The starting design is a nanobody (VHH) set against a MIP18 family-like domain-containing protein from Campylobacter. The target sequence may represent just one domain of that protein.

Target: MIDKIYNELSKVVDPEIGFDIVSLGLIYDVKMQGDKAIVTMTFSTKSCPLHELILEWVQNAVQNVAKECEINLVWEPAWDISMAKEEVRNQLR

Starting nanobody: QLQLVESGGGLVQAGGSMRLSCAASRNISDNFVGWHRQAPGKQRELVAKIYRDETDEADSVKGRFTISRDNTKNTVYLQMNSLKVEDTAVYYCAALEMSEPIMYWGQGTQVTVSS

Folding the sequences together gives this model.
Amino acid sequence: MIDKIYNELSKVVDPEIGFDIVSLGLIYDVKMQGDKAIVTMTFSTKSCPLHELILEWVQNAVQNVAKECEINLVWEPAWDISMAKEEVRNQLR
Amino acid sequence: QLQLVESGGGLVQAGGSMRLSCAASRNISDNFVGWHRQAPGKQRELVAKIYRDETDEADSVKGRFTISRDNTKNTVYLQMNSLKVEDTAVYYCAALEMSEPIMYWGQGTQVTVSS
Repeated sequence: MIDKIYNELSKVVDPEIGFDIVSLGLIYDVKMQGDKAIVTMTFSTKSCPLHELILEWVQNAVQNVAKECEINLVWEPAWDISMAKEEVRNQLR
Repeated sequence: QLQLVESGGGLVQAGGSMRLSCAASRNISDNFVGWHRQAPGKQRELVAKIYRDETDEADSVKGRFTISRDNTKNTVYLQMNSLKVEDTAVYYCAALEMSEPIMYWGQGTQVTVSS
């Protein structure tokens, strides 16, 4: 279940960096409570005008696998590029 | 499918100006569009973005670069003024497909600022 959720989340792109939100390390945790997936996540910047659209895409992606989705948007710990997967950091350098 | 083609790059002296164009194969008036740049050995960075009526430019270029668009021509522009040698990079146009999470990228245009 959780592995399938991460696979669906990897289809969602951060438009300001141009990589998926899973590879960027923006997904901090995914847990199941019954039929509900709880996704704890953040954004790369607070100033992106597309936060609401991206959250909608996250919810839609999770609901391809889970019946319900709750998003826990957090700003701590603050995200930085060191949280991204090595292959993403290599392509960005 | 959305195709993006950058143009307008080239060689310019420091202090000069240049305008880049990003021509889209269809209407992009509702799309999030960004200009990115990548210098050799450096990370690719977003330098300007436009979404509907909202524009923003990165702190490193604010006051010097301005993003705009002409919806009648399906074109997004990057006006670059007061160019510095450190602005030398390949500049890419990217657009977000608003109905699904897909990014489209142009092939890039080289900007070289000589001192």

Every structure here, and every gain, loss or lack of change, is a computational estimate rather than a measurement. Residues are numbered sequentially along each chain, not by an antibody scheme.

The nanobody's CDR3 lies across a largely nonpolar target patch that includes Val13, Pro15, Leu53 and Trp57. CDR1 and CDR2 meet the target's Pro49 and Leu50, and CDR2 also pairs with its Glu16. The framework reaches the target's tail at Leu92 and Arg93. Each variant is made from, and compared with, the best design so far, called the incumbent.

## Alanine at 96

Binder Leu96, in CDR3, rests against target Pro15 and Trp57. What happens when L96A trims it to a methyl group?

The modelled interaction gets weaker, and the starting design stays. No reliable pose emerges, but alanine is probably too short to cover those two rings.

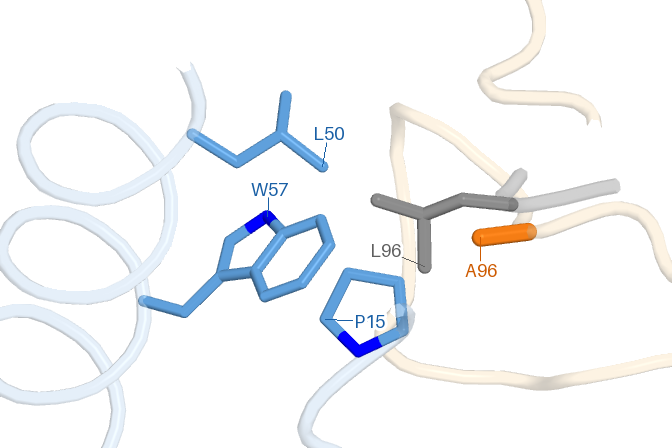
L96A is shown with target Pro15, Leu50 and Trp57, with the old side chain gray, the new one orange and target residues blue. Only one of the repeated predictions is pictured each time, with dashes for its possible hydrogen bonds; some don't hold up in repeat predictions, and the text doesn't count them.

## Rearranging charges

Binder Lys49 forms a salt bridge with target Glu16. In CDR3, Leu96 touches target Pro15 and Trp57, Glu100 grazes Trp57, and Pro101 meets target Lys11, Val12 and Trp57. How do K49N, L96I, E100N and P101E fare together?

By the score, this variant is far inferior, and it is dropped. Its placement is uncertain. Losing the salt bridge is a plausible cost, though any of the four substitutions could contribute.

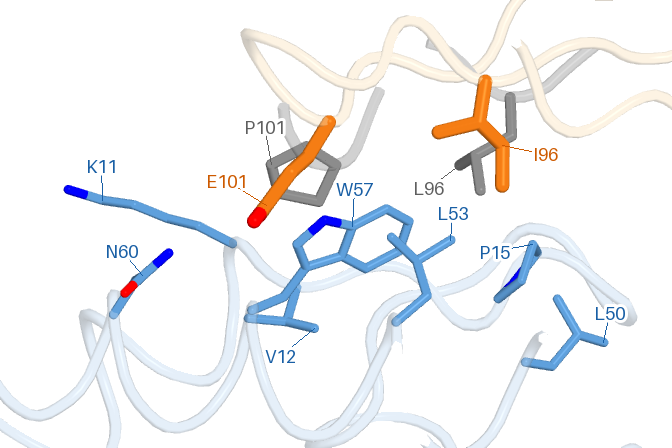
P101E and L96I appear with target Lys11, Val12, Pro15 and Trp57.

## Aspartate at 49

What if K49D alone reverses the charge of the CDR2 lysine paired with target Glu16?

The modelled interaction becomes much weaker, with no dependable pose, so lysine stays. Aspartate presumably replaces an attraction with repulsion between two acids.

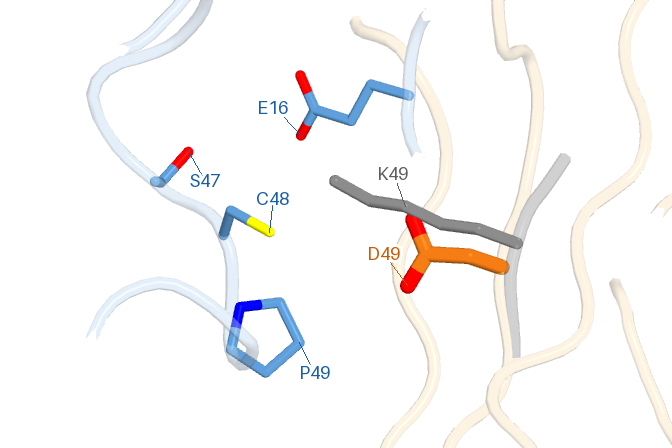
K49D is shown beside target Glu16, Ser47, Cys48 and Pro49.

## Isoleucine and glutamate in CDR3

Binder Leu96 and Pro101 share target Trp57, with the leucine also on Pro15 and the proline on Lys11 and Val12. What do L96I and P101E do by themselves?

The pair is far inferior by the score and is discarded. Without a trustworthy pose, either isoleucine's branching near the backbone or a charge beside nonpolar surface could be responsible.

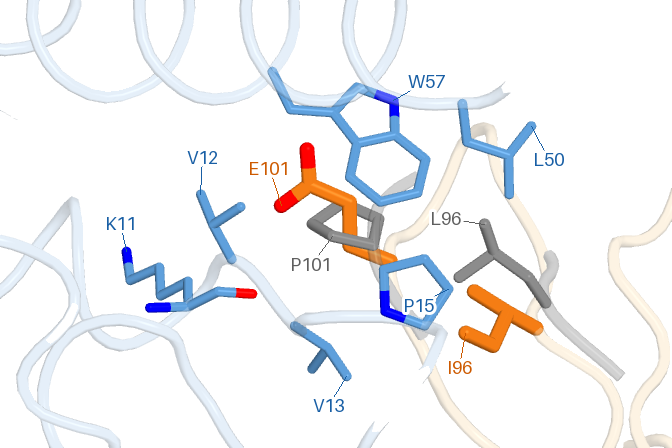
P101E and L96I are drawn with target Lys11, Val13, Pro15 and Trp57.

## Glutamine at 101

Binder Pro101 lies against target Lys11, Val12 and Trp57. How does P101Q, bringing a flexible, neutral amide, compare?

The modelled interaction gets much stronger, and this variant becomes the incumbent. Of those contacts Gln101 keeps only Trp57, but binder Leu96 gains target Val13, and binder Met98 gains target Leu50 and Trp57. A backbone hydrogen bond between binder Gln43 and target Leu92 is lost. Replacing the rigid proline may let CDR3 settle more closely.

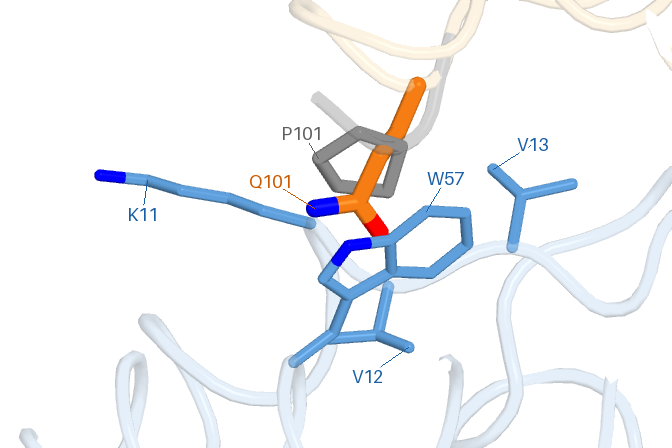
P101Q is shown with target Lys11, Val12, Val13 and Trp57.

## Changes across CDR2 and CDR3

Binder Lys49 now engages target Glu16, Pro49 and the Ser47 backbone. Binder Tyr51 covers target Pro49 and Leu50, while binder Leu96 and Met98 span target Val13, Pro15, Leu50 and Trp57. What follows from K49P, Y51D, L96K and M98N?

The result is far inferior by the score, and the incumbent holds. The binder cannot be placed reliably, perhaps because the salt bridge and much nonpolar surface disappear together.

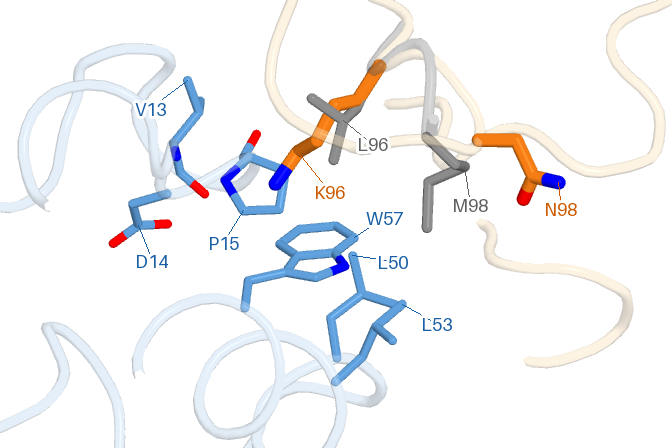
L96K and M98N are laid onto the earlier pose near target Pro15, Leu50 and Trp57.

## Glutamate at 96, valine at 98

Binder Leu96 touches target Val13, Pro15 and Trp57, and binder Met98 touches target Leu50 and Trp57. How does this surface respond to L96E with M98V?

A much weaker modelled interaction rules the pair out. No pose is convincing. Burying an acid is a likely penalty, although valine's shorter reach could matter too.

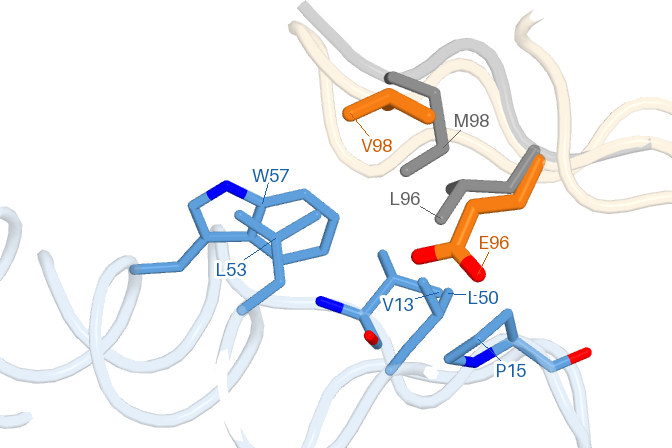
L96E and M98V are overlaid on the earlier pose with target Val13, Pro15, Leu50 and Trp57.

## Isoleucine at 49

Binder Lys49 leans on target Pro49, pairs with Glu16 and hydrogen-bonds to the Ser47 backbone. What does the purely hydrocarbon side chain of K49I do here?

It leaves the design far inferior by the score and is not kept. Ile49 contacts target Pro15, Glu16 and Leu50, and binder Phe32 and Tyr51 gain packing. However, lysine's polar bonds vanish, as do framework hydrogen bonds from Gln38 to target Leu92 and from Arg44 to target Ile17. Extra nonpolar contact apparently cannot make up for them.

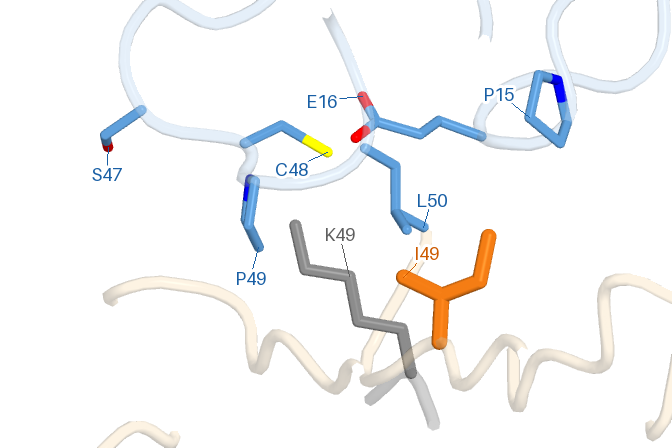
K49I appears with target Pro15, Glu16, Ser47 and Leu50.

## Two tyrosines

With binder Lys49 paired to target Glu16, and binder Leu96 on target Val13, Pro15 and Trp57, what comes of K49Y plus L96Y?

The modelled interaction weakens sharply, and neither is retained. There is no reliable structure. The missing lysine could explain the loss, so tyrosine at 96 cannot be judged separately.

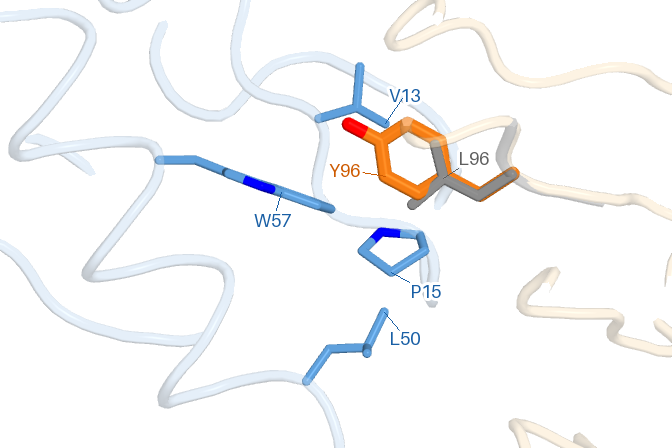
L96Y is laid onto the earlier pose beside target Val13, Pro15 and Trp57.

## Serine at 32

Binder Phe32, in CDR1, sits among target Pro15, Glu16, Pro49 and Leu50. What is the effect of F32S, which makes it small and polar?

This variant is far inferior by the score, so phenylalanine stays. The pose is unresolved, but the ring probably bridges two target segments that serine cannot span.

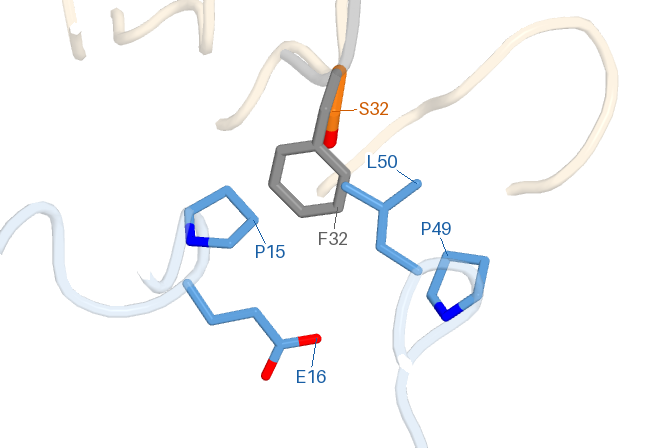
F32S is overlaid on the earlier pose among target Pro15, Glu16, Pro49 and Leu50.

## Lysine at 96

Binder Leu96 lies on target Val13, Pro15 and Trp57. Lysine offers a long carbon chain with a charged tip, so how does L96K do alone?

The modelled interaction gets much weaker, and leucine remains. No dependable pose results. Stripping water from a charge at this nonpolar patch is likely costly, even with target Asp14 nearby.

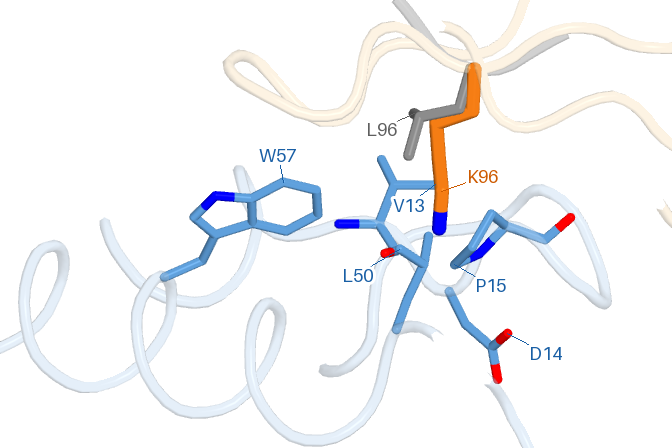
L96K is laid onto the earlier pose with target Val13, Asp14, Pro15 and Trp57.

## Tyrosines, valine and methionine

Binder Lys49 pairs with target Glu16, and binder Glu54 brushes target Pro49. In CDR3, Leu96 covers target Val13, Pro15 and Trp57, sharing the last with Gln101. Where do K49Y, E54Y, L96V and Q101M lead?

They produce a design far inferior by the score, which is set aside. The pose shifts: Tyr49 meets target Leu50, Tyr54 finds no lasting partner, Val96 only skims target Pro15, and Met101 reaches target Lys11, Val12 and Trp57. Binder Phe32 and Tyr51 gain packing while the framework loses contacts with the target's tail. The resemblance to K49I suggests that losing lysine contributes.

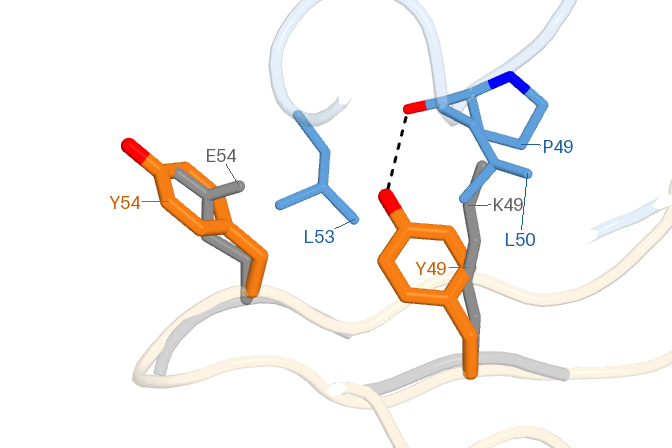
K49Y and E54Y appear near target Pro49, Leu50 and Leu53, with the old binder laid onto the new pose.

## Rings at 98 and 101

Binder Met98 and Gln101 both touch target Trp57, and the methionine also reaches target Leu50. What happens with M98W and Q101H?

The modelled interaction is much weaker, leaving the incumbent in place. Two stiff rings may crowd this surface, but there is no reliable pose to confirm it.

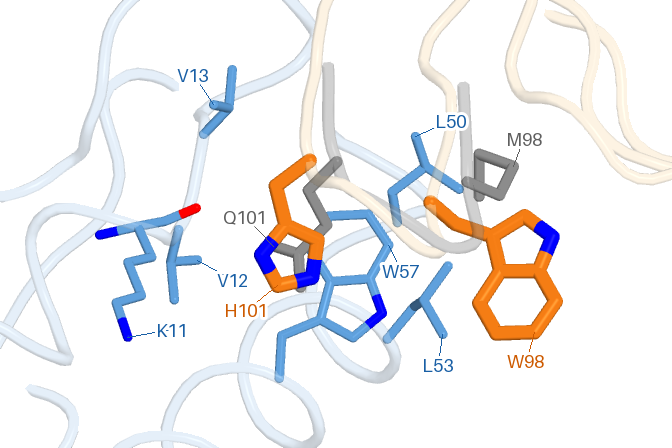
Q101H and M98W are shown with target Val13, Leu50, Leu53 and Trp57.

## Phenylalanine at 96, aspartate at 99

Binder Leu96 contacts target Val13, Pro15 and Trp57, whereas binder Ser99 has no consistent partner. How do L96F and S99D fare?

The variant is superior by the score, and both substitutions join P101Q in the incumbent. Phe96 keeps leucine's partners, and Asp99 makes no lasting contact. Binder Phe32 gains target Cys48, binder Gln101 gains target Val13, and binder Asp56 hydrogen-bonds to target Ser47, while binder Arg44 and Met103 lose some contacts. A broad ring plausibly suits the target's proline and tryptophan, though its effect is not separated from that of S99D.

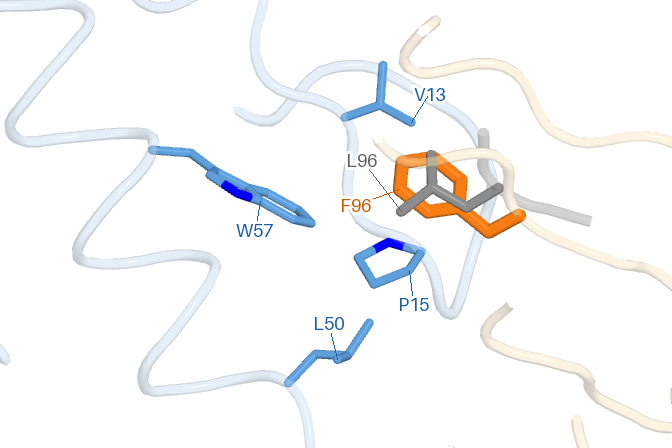
L96F is drawn with target Val13, Pro15, Leu50 and Trp57.

## Changes across CDR1 and CDR2

Binder Phe32 spans the target segments around Pro15 and Pro49. In CDR2, Lys49 pairs with target Glu16, Glu54 rests on target Pro49, and Asp56 bonds to target Ser47. What do F32D, K49Y, E54I and D56I bring?

The modelled interaction weakens greatly, and all four are dropped. The pose is uncertain, but the loss fits the earlier single substitutions at 32 and 49.

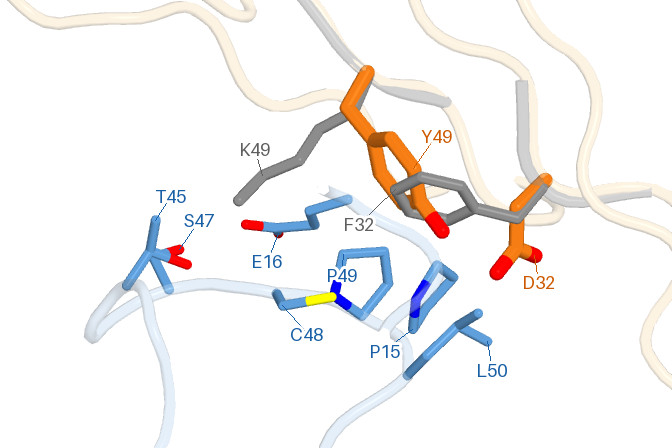
K49Y and F32D are overlaid on the earlier pose near target Pro15, Glu16, Ser47 and Pro49.

## Isoleucine at 98, tyrosine at 101

Binder Met98 lies on target Leu50 and Trp57. Binder Gln101 touches target Val13 and Trp57 and now hydrogen-bonds to the Val13 backbone. What about M98I with Q101Y?

By the score the pair is far inferior, so the incumbent stands. Ile98 contacts target Leu53 and Trp57. Tyr101 keeps glutamine's packing partners but lacks its hydrogen bond, a possible cause of the loss. Binder Gln43 also stops packing against target Leu92.

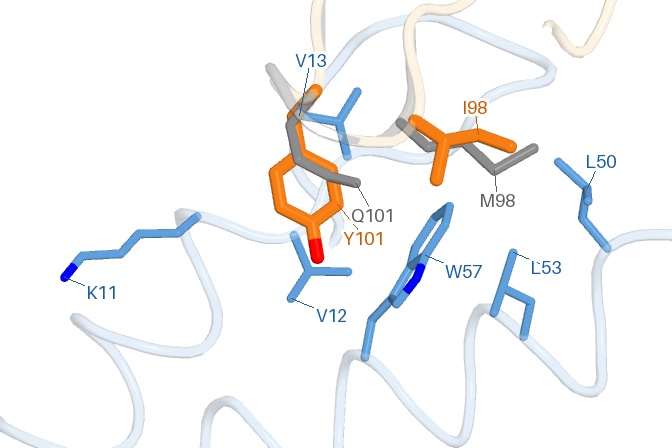
Q101Y and M98I appear with target Val13, Leu50, Leu53 and Trp57.

## Substitutions in all three loops

Binder Val33, Arg52 and Glu100 make no persistent target contact, while Met98 touches target Leu50 and Trp57. How do V33L, R52K, M98I and E100T turn out?

The modelled interaction gets stronger, and all four enter the incumbent. Ile98 covers target Leu50, Leu53 and Trp57, and binder Lys49 adds a hydrogen bond to target Thr45. Fuller packing at 98 may help, but the other three substitutions, still without lasting contacts, could act through loop shape. Since isoleucine is accommodated here, Q101Y looks the likelier liability in the previous variant.

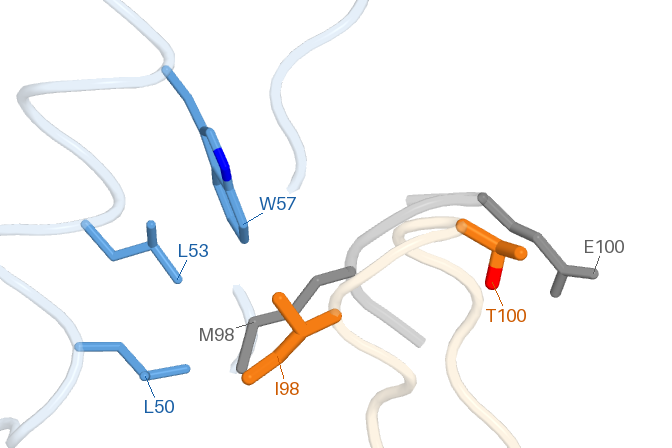
M98I and E100T are shown with target Leu50, Leu53 and Trp57.

## Exchanging rings and charges

Binder Phe32 contacts target Pro15, Glu16, Cys48, Pro49 and Leu50. In CDR2, Tyr51 covers target Pro49 and Leu50, and Glu54 leans on the same proline. Binder Phe96 lies on target Val13, Pro15 and Trp57. What results from F32M, Y51F, E54K and F96R?

The combination is far inferior by the score, and none of it is carried forward. No trustworthy pose emerges. Arginine on the nonpolar patch is a likely cost, echoing L96K, though the other substitutions may add to it.

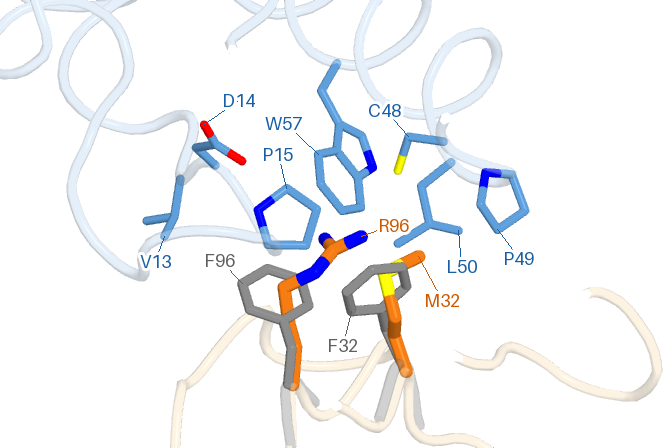
F32M and F96R are laid onto the earlier pose with target Val13, Pro15, Pro49, Leu50 and Trp57.

## Leucine at 101

Binder Gln101 rests against target Val13 and Trp57 and bonds to the Val13 backbone. What does Q101L, similar in size but nonpolar, do?

The modelled interaction becomes much weaker, and glutamine is kept. Leu101 touches the same two residues without the hydrogen bond, suggesting that the amide matters. Binder Asp56 also loses its bond to target Ser47, and binder Gln43 its packing against target Leu92.

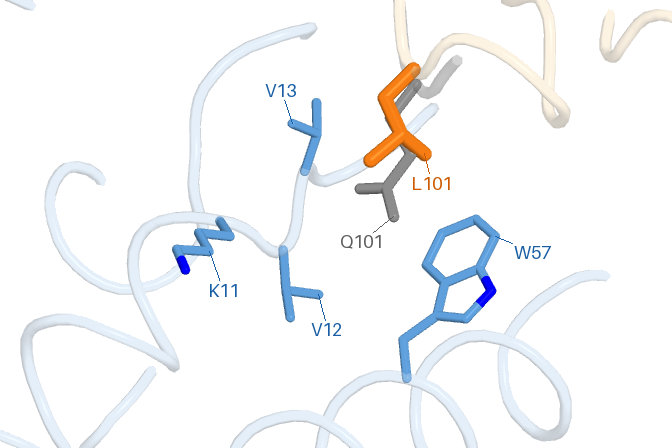
Q101L is drawn with target Lys11, Val12, Val13 and Trp57.

## What the predictions favor

The best design overall carries V33L, R52K, L96F, M98I, S99D, E100T and P101Q. It is far superior to the start by the score, and its interface is predicted with confidence.

Final nanobody: QLQLVESGGGLVQAGGSMRLSCAASRNISDNFLGWHRQAPGKQRELVAKIYKDETDEADSVKGRFTISRDNTKNTVYLQMNSLKVEDTAVYYCAAFEIDTQIMYWGQGTQVTVSS

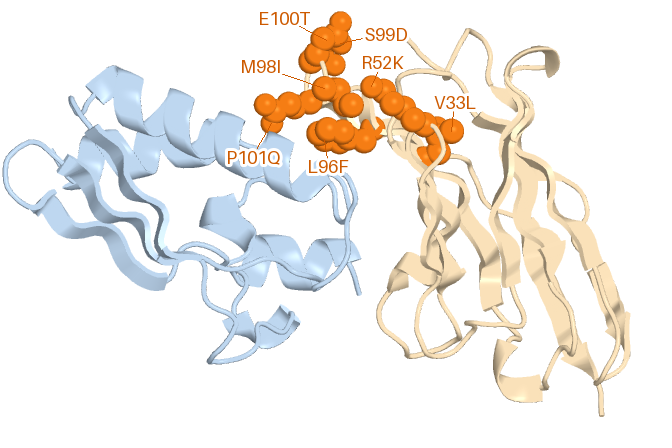
The whole final complex is shown with the target pale blue, the binder pale orange and the side chains that differ from the start as orange spheres.

Against this target, the predictions favor a nonpolar core flanked by specific polar contacts. Binder Phe32 bridges target Pro15 and Pro49. A large nonpolar residue at binder position 96, phenylalanine in the best design, covers target Val13, Pro15 and Trp57. A medium-sized one at 98, here isoleucine, meets target Leu50, Leu53 and Trp57.

Beside that core, they favor lysine at binder position 49, paired with target Glu16, and glutamine at 101, which can bond to the target's Val13 backbone. P101Q is the only substitution predicted to help on its own. The best design also keeps binder Tyr51 on target Pro49 and Leu50, and framework Gln38, Gln43 and Arg44 against the target's tail.

The predictions argue against a charged or very small side chain at 96, a small polar one at 32, and trading the polar bonds of Lys49 or Gln101 for nonpolar contact.